# Shaping a nanobody against a recombinase catalytic domain

The target, a resolvase/invertase-type recombinase catalytic domain-containing protein from Streptomycetaceae: MNHKTSVAYGYMRVFCDVTSQQVLAMEARIHRFAQVERLQLVSIYNEFVNGDQSVFNDLVTEVKRASAEVVIVPSLRHFSRNGLLQSLMLSRLEDAAGVEVLTLKEDGADREVPQ

The starting nanobody: EVQLQASGGGLVQAGGSLRLSCAASGRTFSNYGVAWFRQAPGKEREFVTAITARGRFTSYTDSVKGRFTISRDNAKNTVYLEMNSLKPEDTAVYYCATVRVINYRYYSRPEEYDYWGQGTQVTVSS

Modelled complex:
Amino acid sequence: MNHKTSVAYGYMRVFCDVTSQQVLAMEARIHRFAQVERLQLVSIYNEFVNGDQSVFNDLVTEVKRASAEVVIVPSLRHFSRNGLLQSLMLSRLEDAAGVEVLTLKEDGADREVPQ
Amino acid sequence: EVQLQASGGGLVQAGGSLRLSCAASGRTFSNYGVAWFRQAPGKEREFVTAITARGRFTSYTDSVKGRFTISRDNAKNTVYLEMNSLKPEDTAVYYCATVRVINYRYYSRPEEYDYWGQGTQVTVSS
């Protein structure tokens, strides 16, 4: 029947200027990652309201209930562009179930590094 | 806040082994991904290996695969690099670095890491 594999969830924020094609492409990348890493990807949680955390709060509850092991995000800006809030959201996921959070693409928007 | 200390370097003959340690002071090393980079004189810093916060994922540059092993003991706030079958080409200063969340595609780029330890010298004589 089922063999025990690591349970995974996705989380992404749908920014106002992102097309339906871009959303589908990012979801496909999350699915492909989970397939390659042999993770049981249960669901991808999409947050549509800018600045809202209601879908994220639902994710934290589900991660705890399911004892999830991995959460996949496209980049850290999908949590928040505010570094403090981003750190707090990461901590909430980790405290709920000890999950491994991973990003899939270069986080250019979060790295305002002077050269 | 994470402060890193790399140690365990030294002089060893080719074919020998060393174990490097990257220790953190601070509250939650278990929440950070860690990588080892190395820099030989006159060369740019290059990626060696990385491990995710829970150790679920690791990656190695091709030249060290099968010879080096990264591991972590989060109870001791320490990441280890076991180096076997050492070659003169492995001579470099080895640095550990951390980031809150490892980028699965770009973990080999130094700019992906926010905190860096002091390096430890590894010298492999022929």
């Amino acid at each position: 029947m089922n063999h025990k594999t690591s349970v995974a969830y996705g989380y992404m924020r749908v920014f106002c200027d992102v097309t339906s094609q871009q959303v589908l492409a990012m979801e496909a990348r999350i699915h492909r990652f989970a397939q390659v890493e042999r993770l049981q990807l249960v669901s991808i949680y999409n947050e549509f309201v800018n600045g809202d955390q209601s879908v994220f709060n639902d994710l934290v509850t589900e991660v705890k209930r399911a004892s999830a092991e991995v959460v996949i995000v496209p980049s850290l800006r999908h949590f928040s562009r505010n570094g403090l809030l981003q750190s707090l959201m990461l901590s909430r996921l980790e405290d709920a179930a000890g999950v491994e959070v991973l990003t899939l693409k270069e986080d250019g928007a979060d790295r305002e590094v002077p050269q | 806040e994470v402060q890193l200390q790399a140690s365990g370097g030294g002089l060893v003959q080719a074919g020998g082994s060393l174990r490097l340690s990257c220790a953190a002071s601070g509250r939650t090393f278990s929440n950070y991904g860690v990588a080892w980079f190395r820099q030989a004189p006159g060369k740019e810093r290059e990626f060696v290996t990385a491990i995710t916060a829970r150790g679920r994922f690791t990656s190695y540059t091709d030249s060290v695969k099968g010879r080096f092993t990264i591991s972590r003991d989060n109870a001791k706030n320490t990441v280890y690099l076991e180096m076997n079958s050492l070659k003169p080409e492995d001579t470099a200063v080895y640095y550990c670095a951390t980031v809150r969340v490892i980028n699965y595609r770009y973990y080999s780029r130094p700019e992906e890491y926010d905190y860096w330890g002091q390096g430890t010298q590894v010298t492999v004589s022929s």

The site centres on the target strand from Glu100 to Thr103, flanked by helices bearing Arg29, Phe33, Glu37, Leu76, Leu90 and Glu94. The binder approaches it with its CDR2 and CDR3 loops. Numbering is sequential along each chain and follows no antibody scheme.

Nothing here is measured; every structure and outcome is a computed prediction. Each step mutates the best design so far, called the parent, and is compared with it.

## CDR2 and the CDR3 rim

Where does the variant with Thr52Ser and Tyr106Leu land relative to the parent?

On par, as predicted. In CDR2, Ser52 keeps threonine's hydrogen bond and packing with target Glu100, suggesting that the hydroxyl is enough. In CDR3, Leu106 gives up tyrosine's contact with target Lys105. Neither mutation is kept.

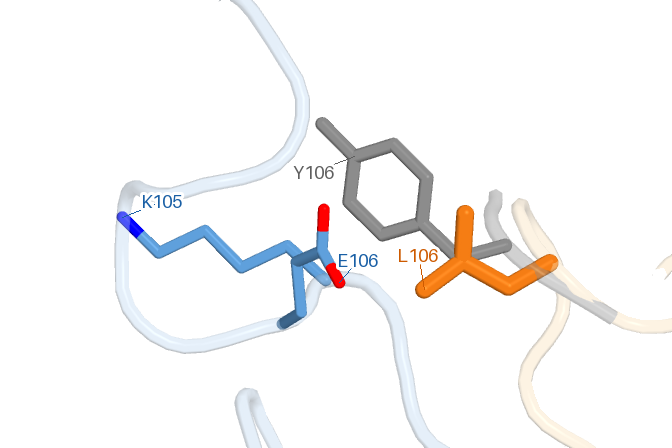
Tyr106Leu near target Lys105 and Glu106, with the old side chain gray, the new one orange and target residues blue. In every panel, a dashed line is a polar contact in that particular model; a bond that most other predictions lack is treated as absent in the text.

Does Thr52Asn give better affinity than the parent has?

No, predicted affinity is far poorer, and the parent stays. Binder Thr52 hydrogen-bonds to target Glu100, but the variant cannot be placed reliably, so its contacts offer no explanation.

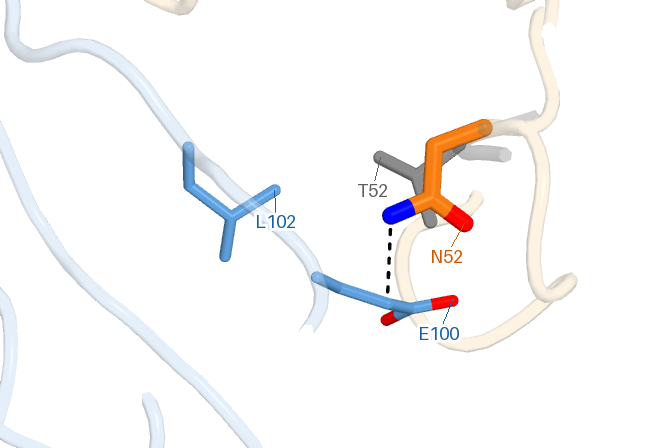
Thr52Asn beside target Glu100 and Leu102.

What is the binding outcome of Arg56Asn with Arg109Lys?

Predicted binding is impaired, and both are dropped. In the parent, CDR2's Arg56 forms a salt bridge with target Glu69, while CDR3's Arg109 has no lasting contact. Losing the charge pair may matter, but the variant's placement is uncertain and neither mutation is tested alone.

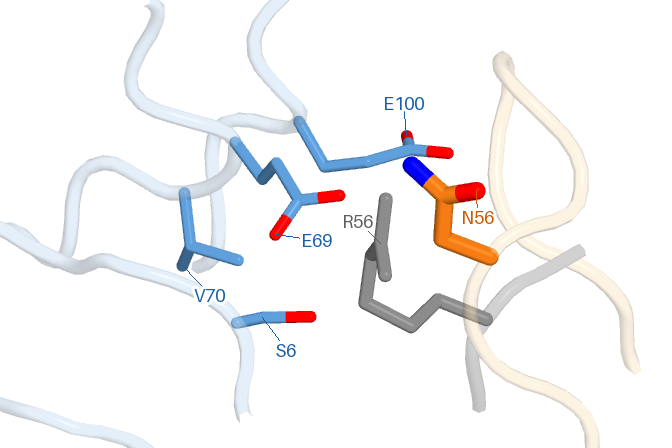
Arg56Asn with target Ser6, Glu69 and Glu100.

## CDR3 along the target strand

Weaker or stronger: the binder with Arg105Gln?

Stronger, by prediction, and it becomes the parent. Binder Arg105 sits near target Arg29, pairing two positive charges. Neutral Gln105 makes no consistent contact in this model, so the gain probably comes from removing repulsion.

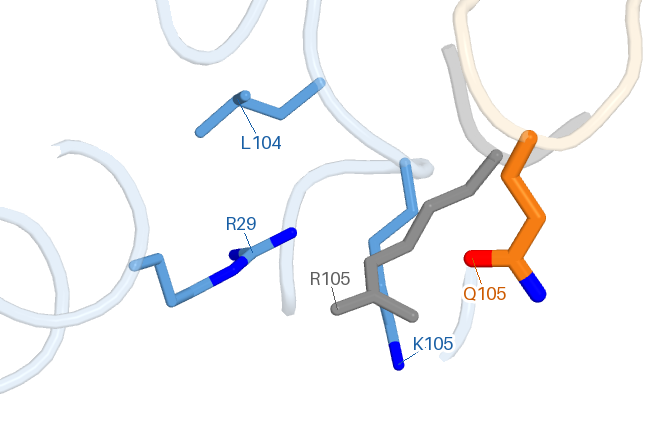
Arg105Gln near target Arg29, Leu104 and Lys105.

Do Ile102Tyr and Tyr104Val confer improved recognition of the target?

Yes, predicted recognition improves, and both carry forward. Where the parent's Ile102 only grazes the strand, Tyr102 rests against target Leu102 and pairs backbones with target Thr103. Val104 gives up tyrosine's hydrogen bond to target Glu37, keeps its backbone bond to target Thr103, and nestles among target Phe33, Leu102 and Leu104. A closer hydrophobic fit is plausible, though this step cannot divide the credit.

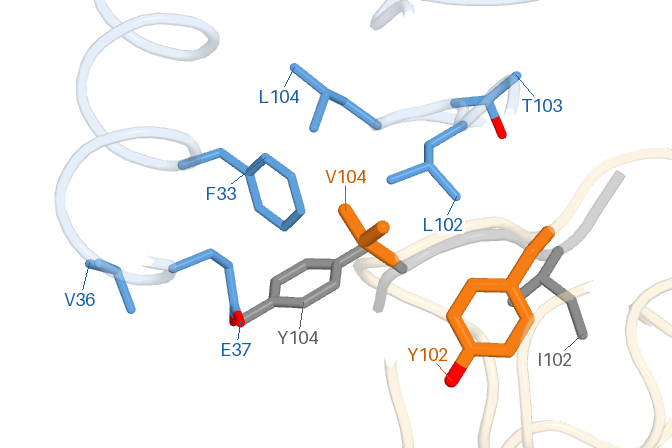
Ile102Tyr and Tyr104Val with target Phe33, Glu37, Leu102, Thr103 and Leu104.

Where does the variant with Val101Phe and Tyr106Val land?

Far below the parent in predicted binding, so it is discarded. Binder Val101 touches target Leu76, Leu90, Val101 and Leu102; phenylalanine keeps only the helix contacts. Val106 loses tyrosine's contact with target Glu106, and the binder shifts. The ring at 101 may be too large for its hollow, although either mutation could contribute.

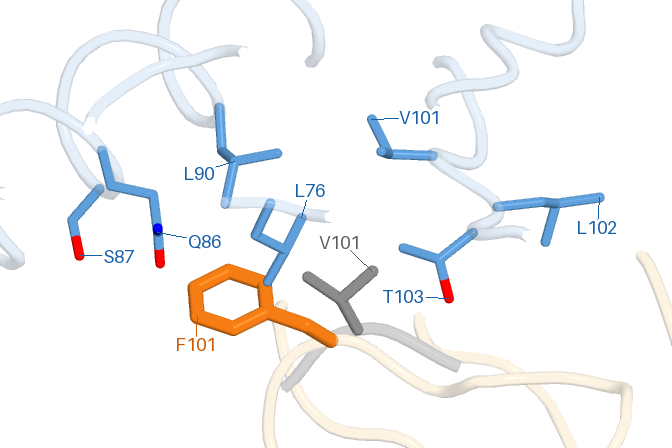
Val101Phe among target Leu76, Leu90, Val101 and Leu102.

## CDR1 and CDR2 at the acidic patches

Does Asn31Arg give this binder better affinity?

No, predicted affinity is about equal, and Asn31 stays. This CDR1 mutation trades a hydrogen bond to target Glu94 for salt bridges with target Glu94 and Asp95. The cost of drawing charges out of water may cancel their attraction.

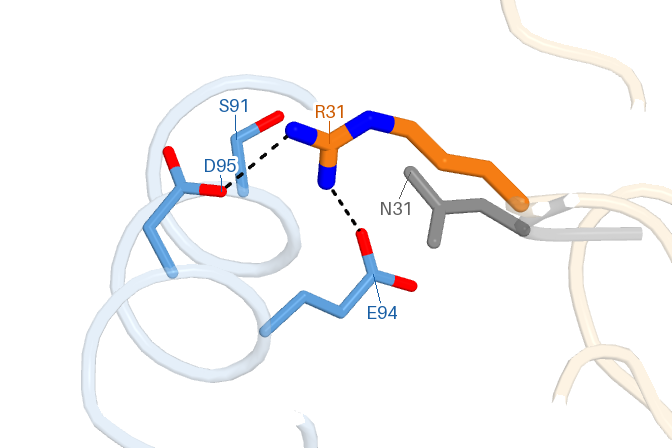
Asn31Arg near target Ser91, Glu94 and Asp95.

How does binding respond to Thr52Met?

It is predicted to be severely impaired, and the parent stands. Methionine lies against target Glu100 but cannot replace threonine's hydrogen bond. The backbones of binder Gly55 and Arg56 also lose their bonds to that glutamate, suggesting that a long nonpolar chain disturbs the polar network.

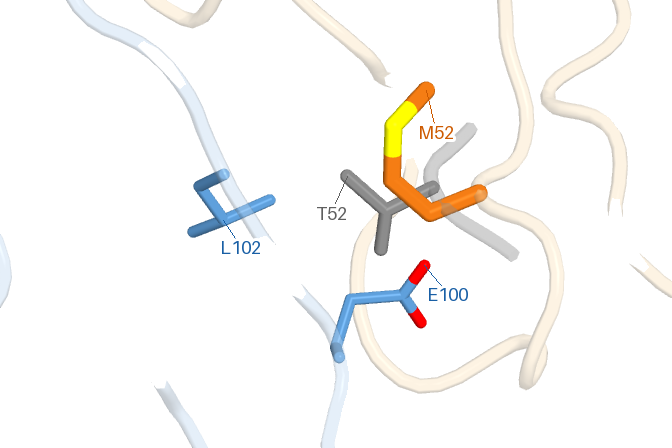
Thr52Met beside target Glu100 and Leu102.

Is the binder weaker or stronger with Phe57Trp?

Weaker, as modelled, so Phe57 stays. This CDR2 phenylalanine fits against target Glu37, Leu39, Val70 and Leu102. Tryptophan gains a hydrogen bond to target Glu37 but retains packing only with target Leu102, and some CDR3 contacts with the strand disappear. The larger ring seems to fit less well.

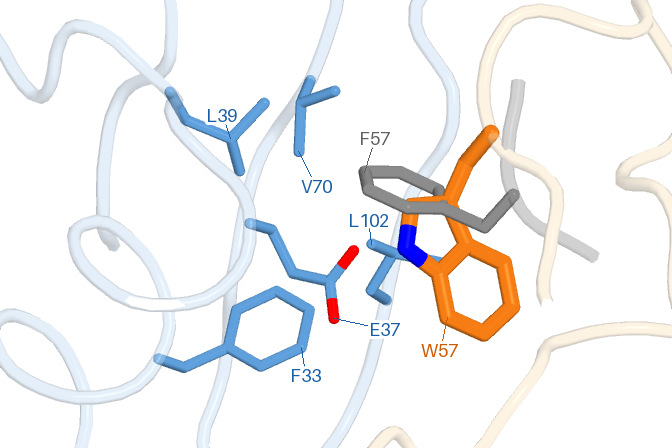
Phe57Trp among target Phe33, Glu37, Leu39, Val70 and Leu102.

## The strand and its flanks

Do Tyr102Arg and Tyr106Asn improve recognition?

No, predicted recognition worsens greatly, and neither is kept. Arg102 forms a salt bridge with target Glu94, abandoning tyrosine's contacts with target Leu102 and Thr103. Asn106 only brushes target Glu106, where tyrosine was packed, and the binder moves. The new charge pair apparently cannot offset the combined losses.

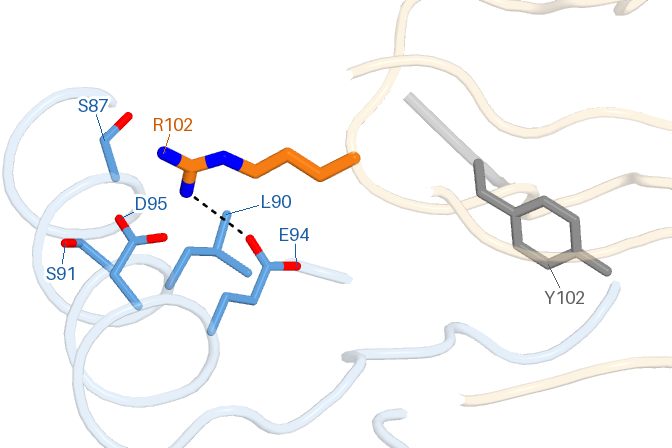
Tyr102Arg near target Leu90, Glu94 and Asp95, with the old binder laid onto the new pose.

Where do Gly55Gln and Asn103Tyr place the binder relative to the parent?

Far below it in the predictions, and both are dropped. CDR2's Gln55 preserves the backbone bond to target Glu100. In CDR3, Tyr103 replaces asparagine's hydrogen bonds to target Thr103 and the Lys105 backbone with packing alone. Those lost bonds, or the loss of glycine's flexibility, could be responsible.

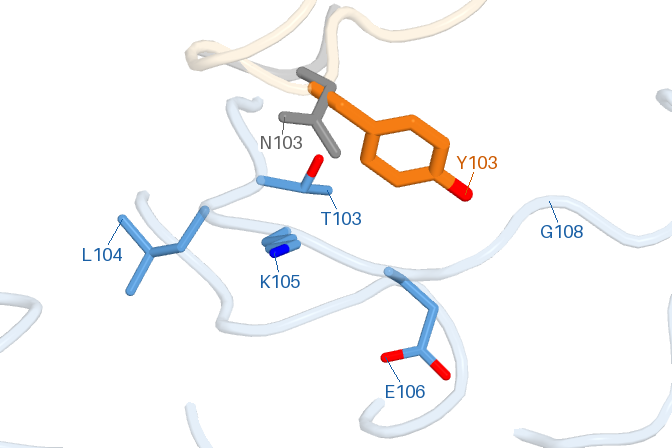
Asn103Tyr beside target Thr103, Leu104 and Lys105.

Does Arg100His with Gln105Trp give better affinity?

No, computed affinity is far poorer, and the parent stays. Binder His100 touches target Leu90 but loses arginine's salt bridge to target Glu94, as expected of a shorter, mostly neutral side chain. Trp105 leaves the hydrogen bond that glutamine now makes with target Arg29 and lies along target Leu104, Lys105 and Glu106.

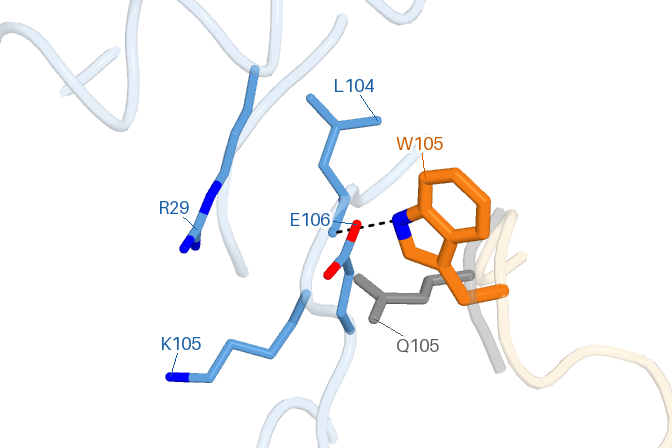
Gln105Trp with target Arg29, Leu104, Lys105 and Glu106.

What is the binding outcome of Gln105Trp alone?

Predicted binding is impaired, so Gln105 remains. Tryptophan leans on target Leu104 and bonds to its backbone, but the bond to target Arg29 goes, as does binder Asn103's bond to target Thr103. The drop is smaller than in the previous step, implying that Arg100His adds harm there.

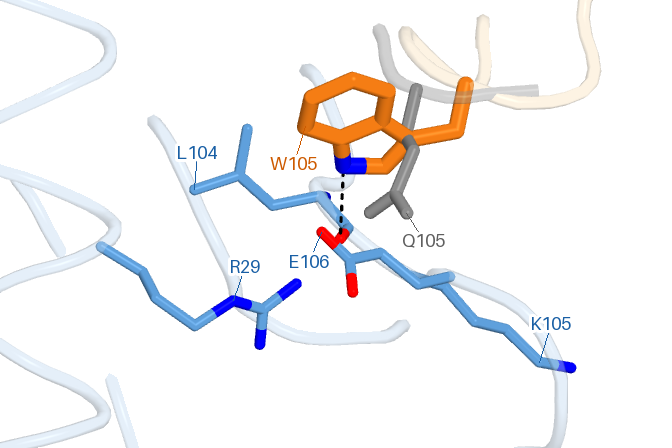
Gln105Trp alone near target Arg29, Leu104 and Lys105.

## Around target Glu100 and Thr103

Weaker or stronger: the present parent with Thr52Asn?

Far stronger, by prediction, and this variant becomes the parent. Asn52 hydrogen-bonds to target Glu100 as threonine does, and also packs against it. Binder Arg56 gains a bond to the backbone of target Glu37, while some other contacts vanish, so contacts explain the large gain only partly. The same mutation fares very poorly in the starting design; the intervening CDR3 mutations may seat the binder so that the amide fits.

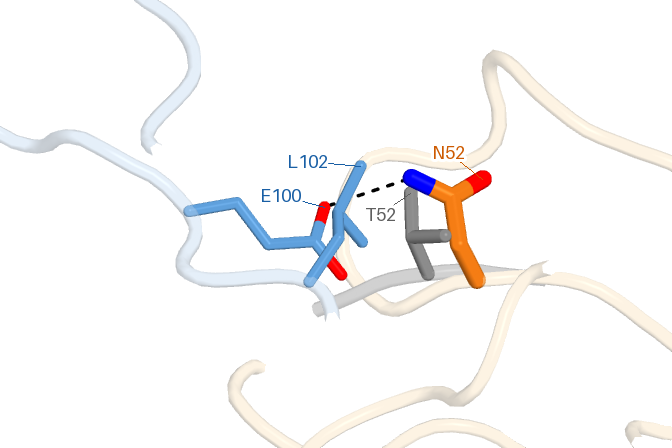
Thr52Asn with target Glu100 and Leu102.

Does Gln105Tyr confer improved recognition?

No, modelled recognition worsens sharply, and glutamine stays. Gln105 bonds to target Arg29 and touches target Leu104, whereas tyrosine turns to target Val113. Binder Asn103 again loses its bond to target Thr103, suggesting that an aromatic ring here unsettles the loop.

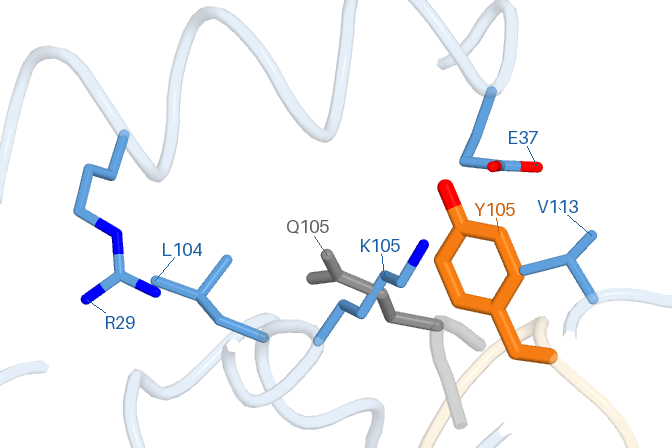
Gln105Tyr near target Arg29, Leu104 and Val113.

Where does the variant with Tyr102Gln and Val104Ile land?

Far below the parent in predicted binding, and neither mutation is kept. Gln102 only skims the target, Ile104 loses valine's hydrophobic contacts, and both lose their backbone pairing with target Thr103 as the binder shifts. These side chains probably help hold the loop against the strand, though their effects are not separated.

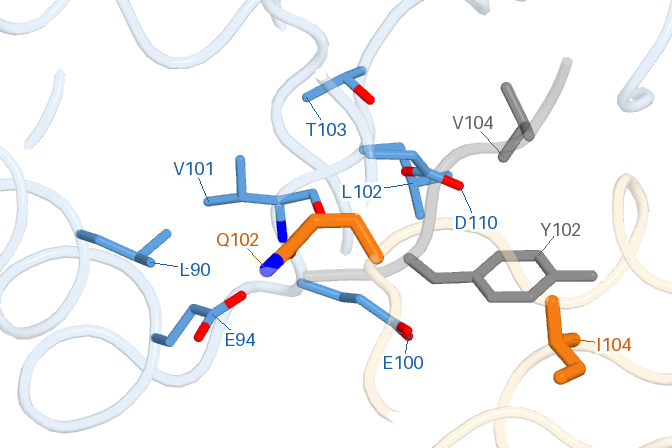
Tyr102Gln and Val104Ile with target Leu90, Glu94, Leu102 and Thr103.

## The whole interface

The best design carries Thr52Asn, Ile102Tyr, Tyr104Val and Arg105Gln, and is predicted to bind far better than the start, with a confidently modelled interface.

Its sequence: EVQLQASGGGLVQAGGSLRLSCAASGRTFSNYGVAWFRQAPGKEREFVTAINARGRFTSYTDSVKGRFTISRDNAKNTVYLEMNSLKPEDTAVYYCATVRVYNVQYYSRPEEYDYWGQGTQVTVSS

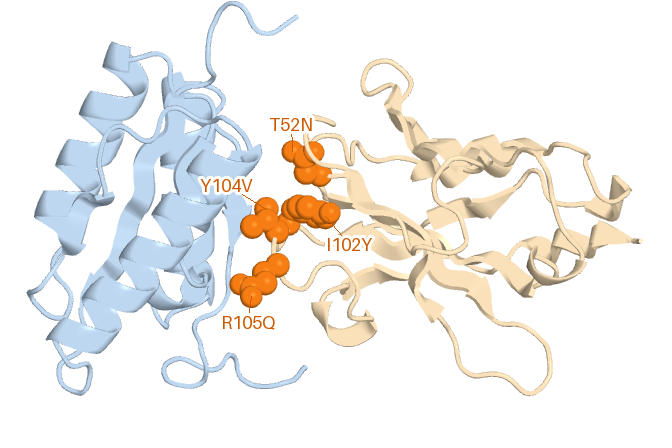
The final complex, with the target pale blue, the binder pale orange and side chains that differ from the start as orange spheres.

The predictions favor a CDR3 that pairs its backbone with target Thr103 and covers the surrounding hydrophobic surface. Compact Val101 and Val104 and aromatic Tyr102 supply the packing, polar Asn103 bonds to the strand, and positive Arg100 meets target Glu94, although the evidence for each comes from paired mutations. At binder position 105, near target Arg29, neutral glutamine is preferred to a positive charge or an aromatic ring.

In CDR2, they favor phenylalanine over tryptophan at 57 and a small hydrogen-bonding side chain at 52, facing target Glu100. Asparagine does best there, but only with the revised CDR3. What they disfavor is methionine at 52, and any new bulk or salt bridge that comes at the expense of contact with the target strand.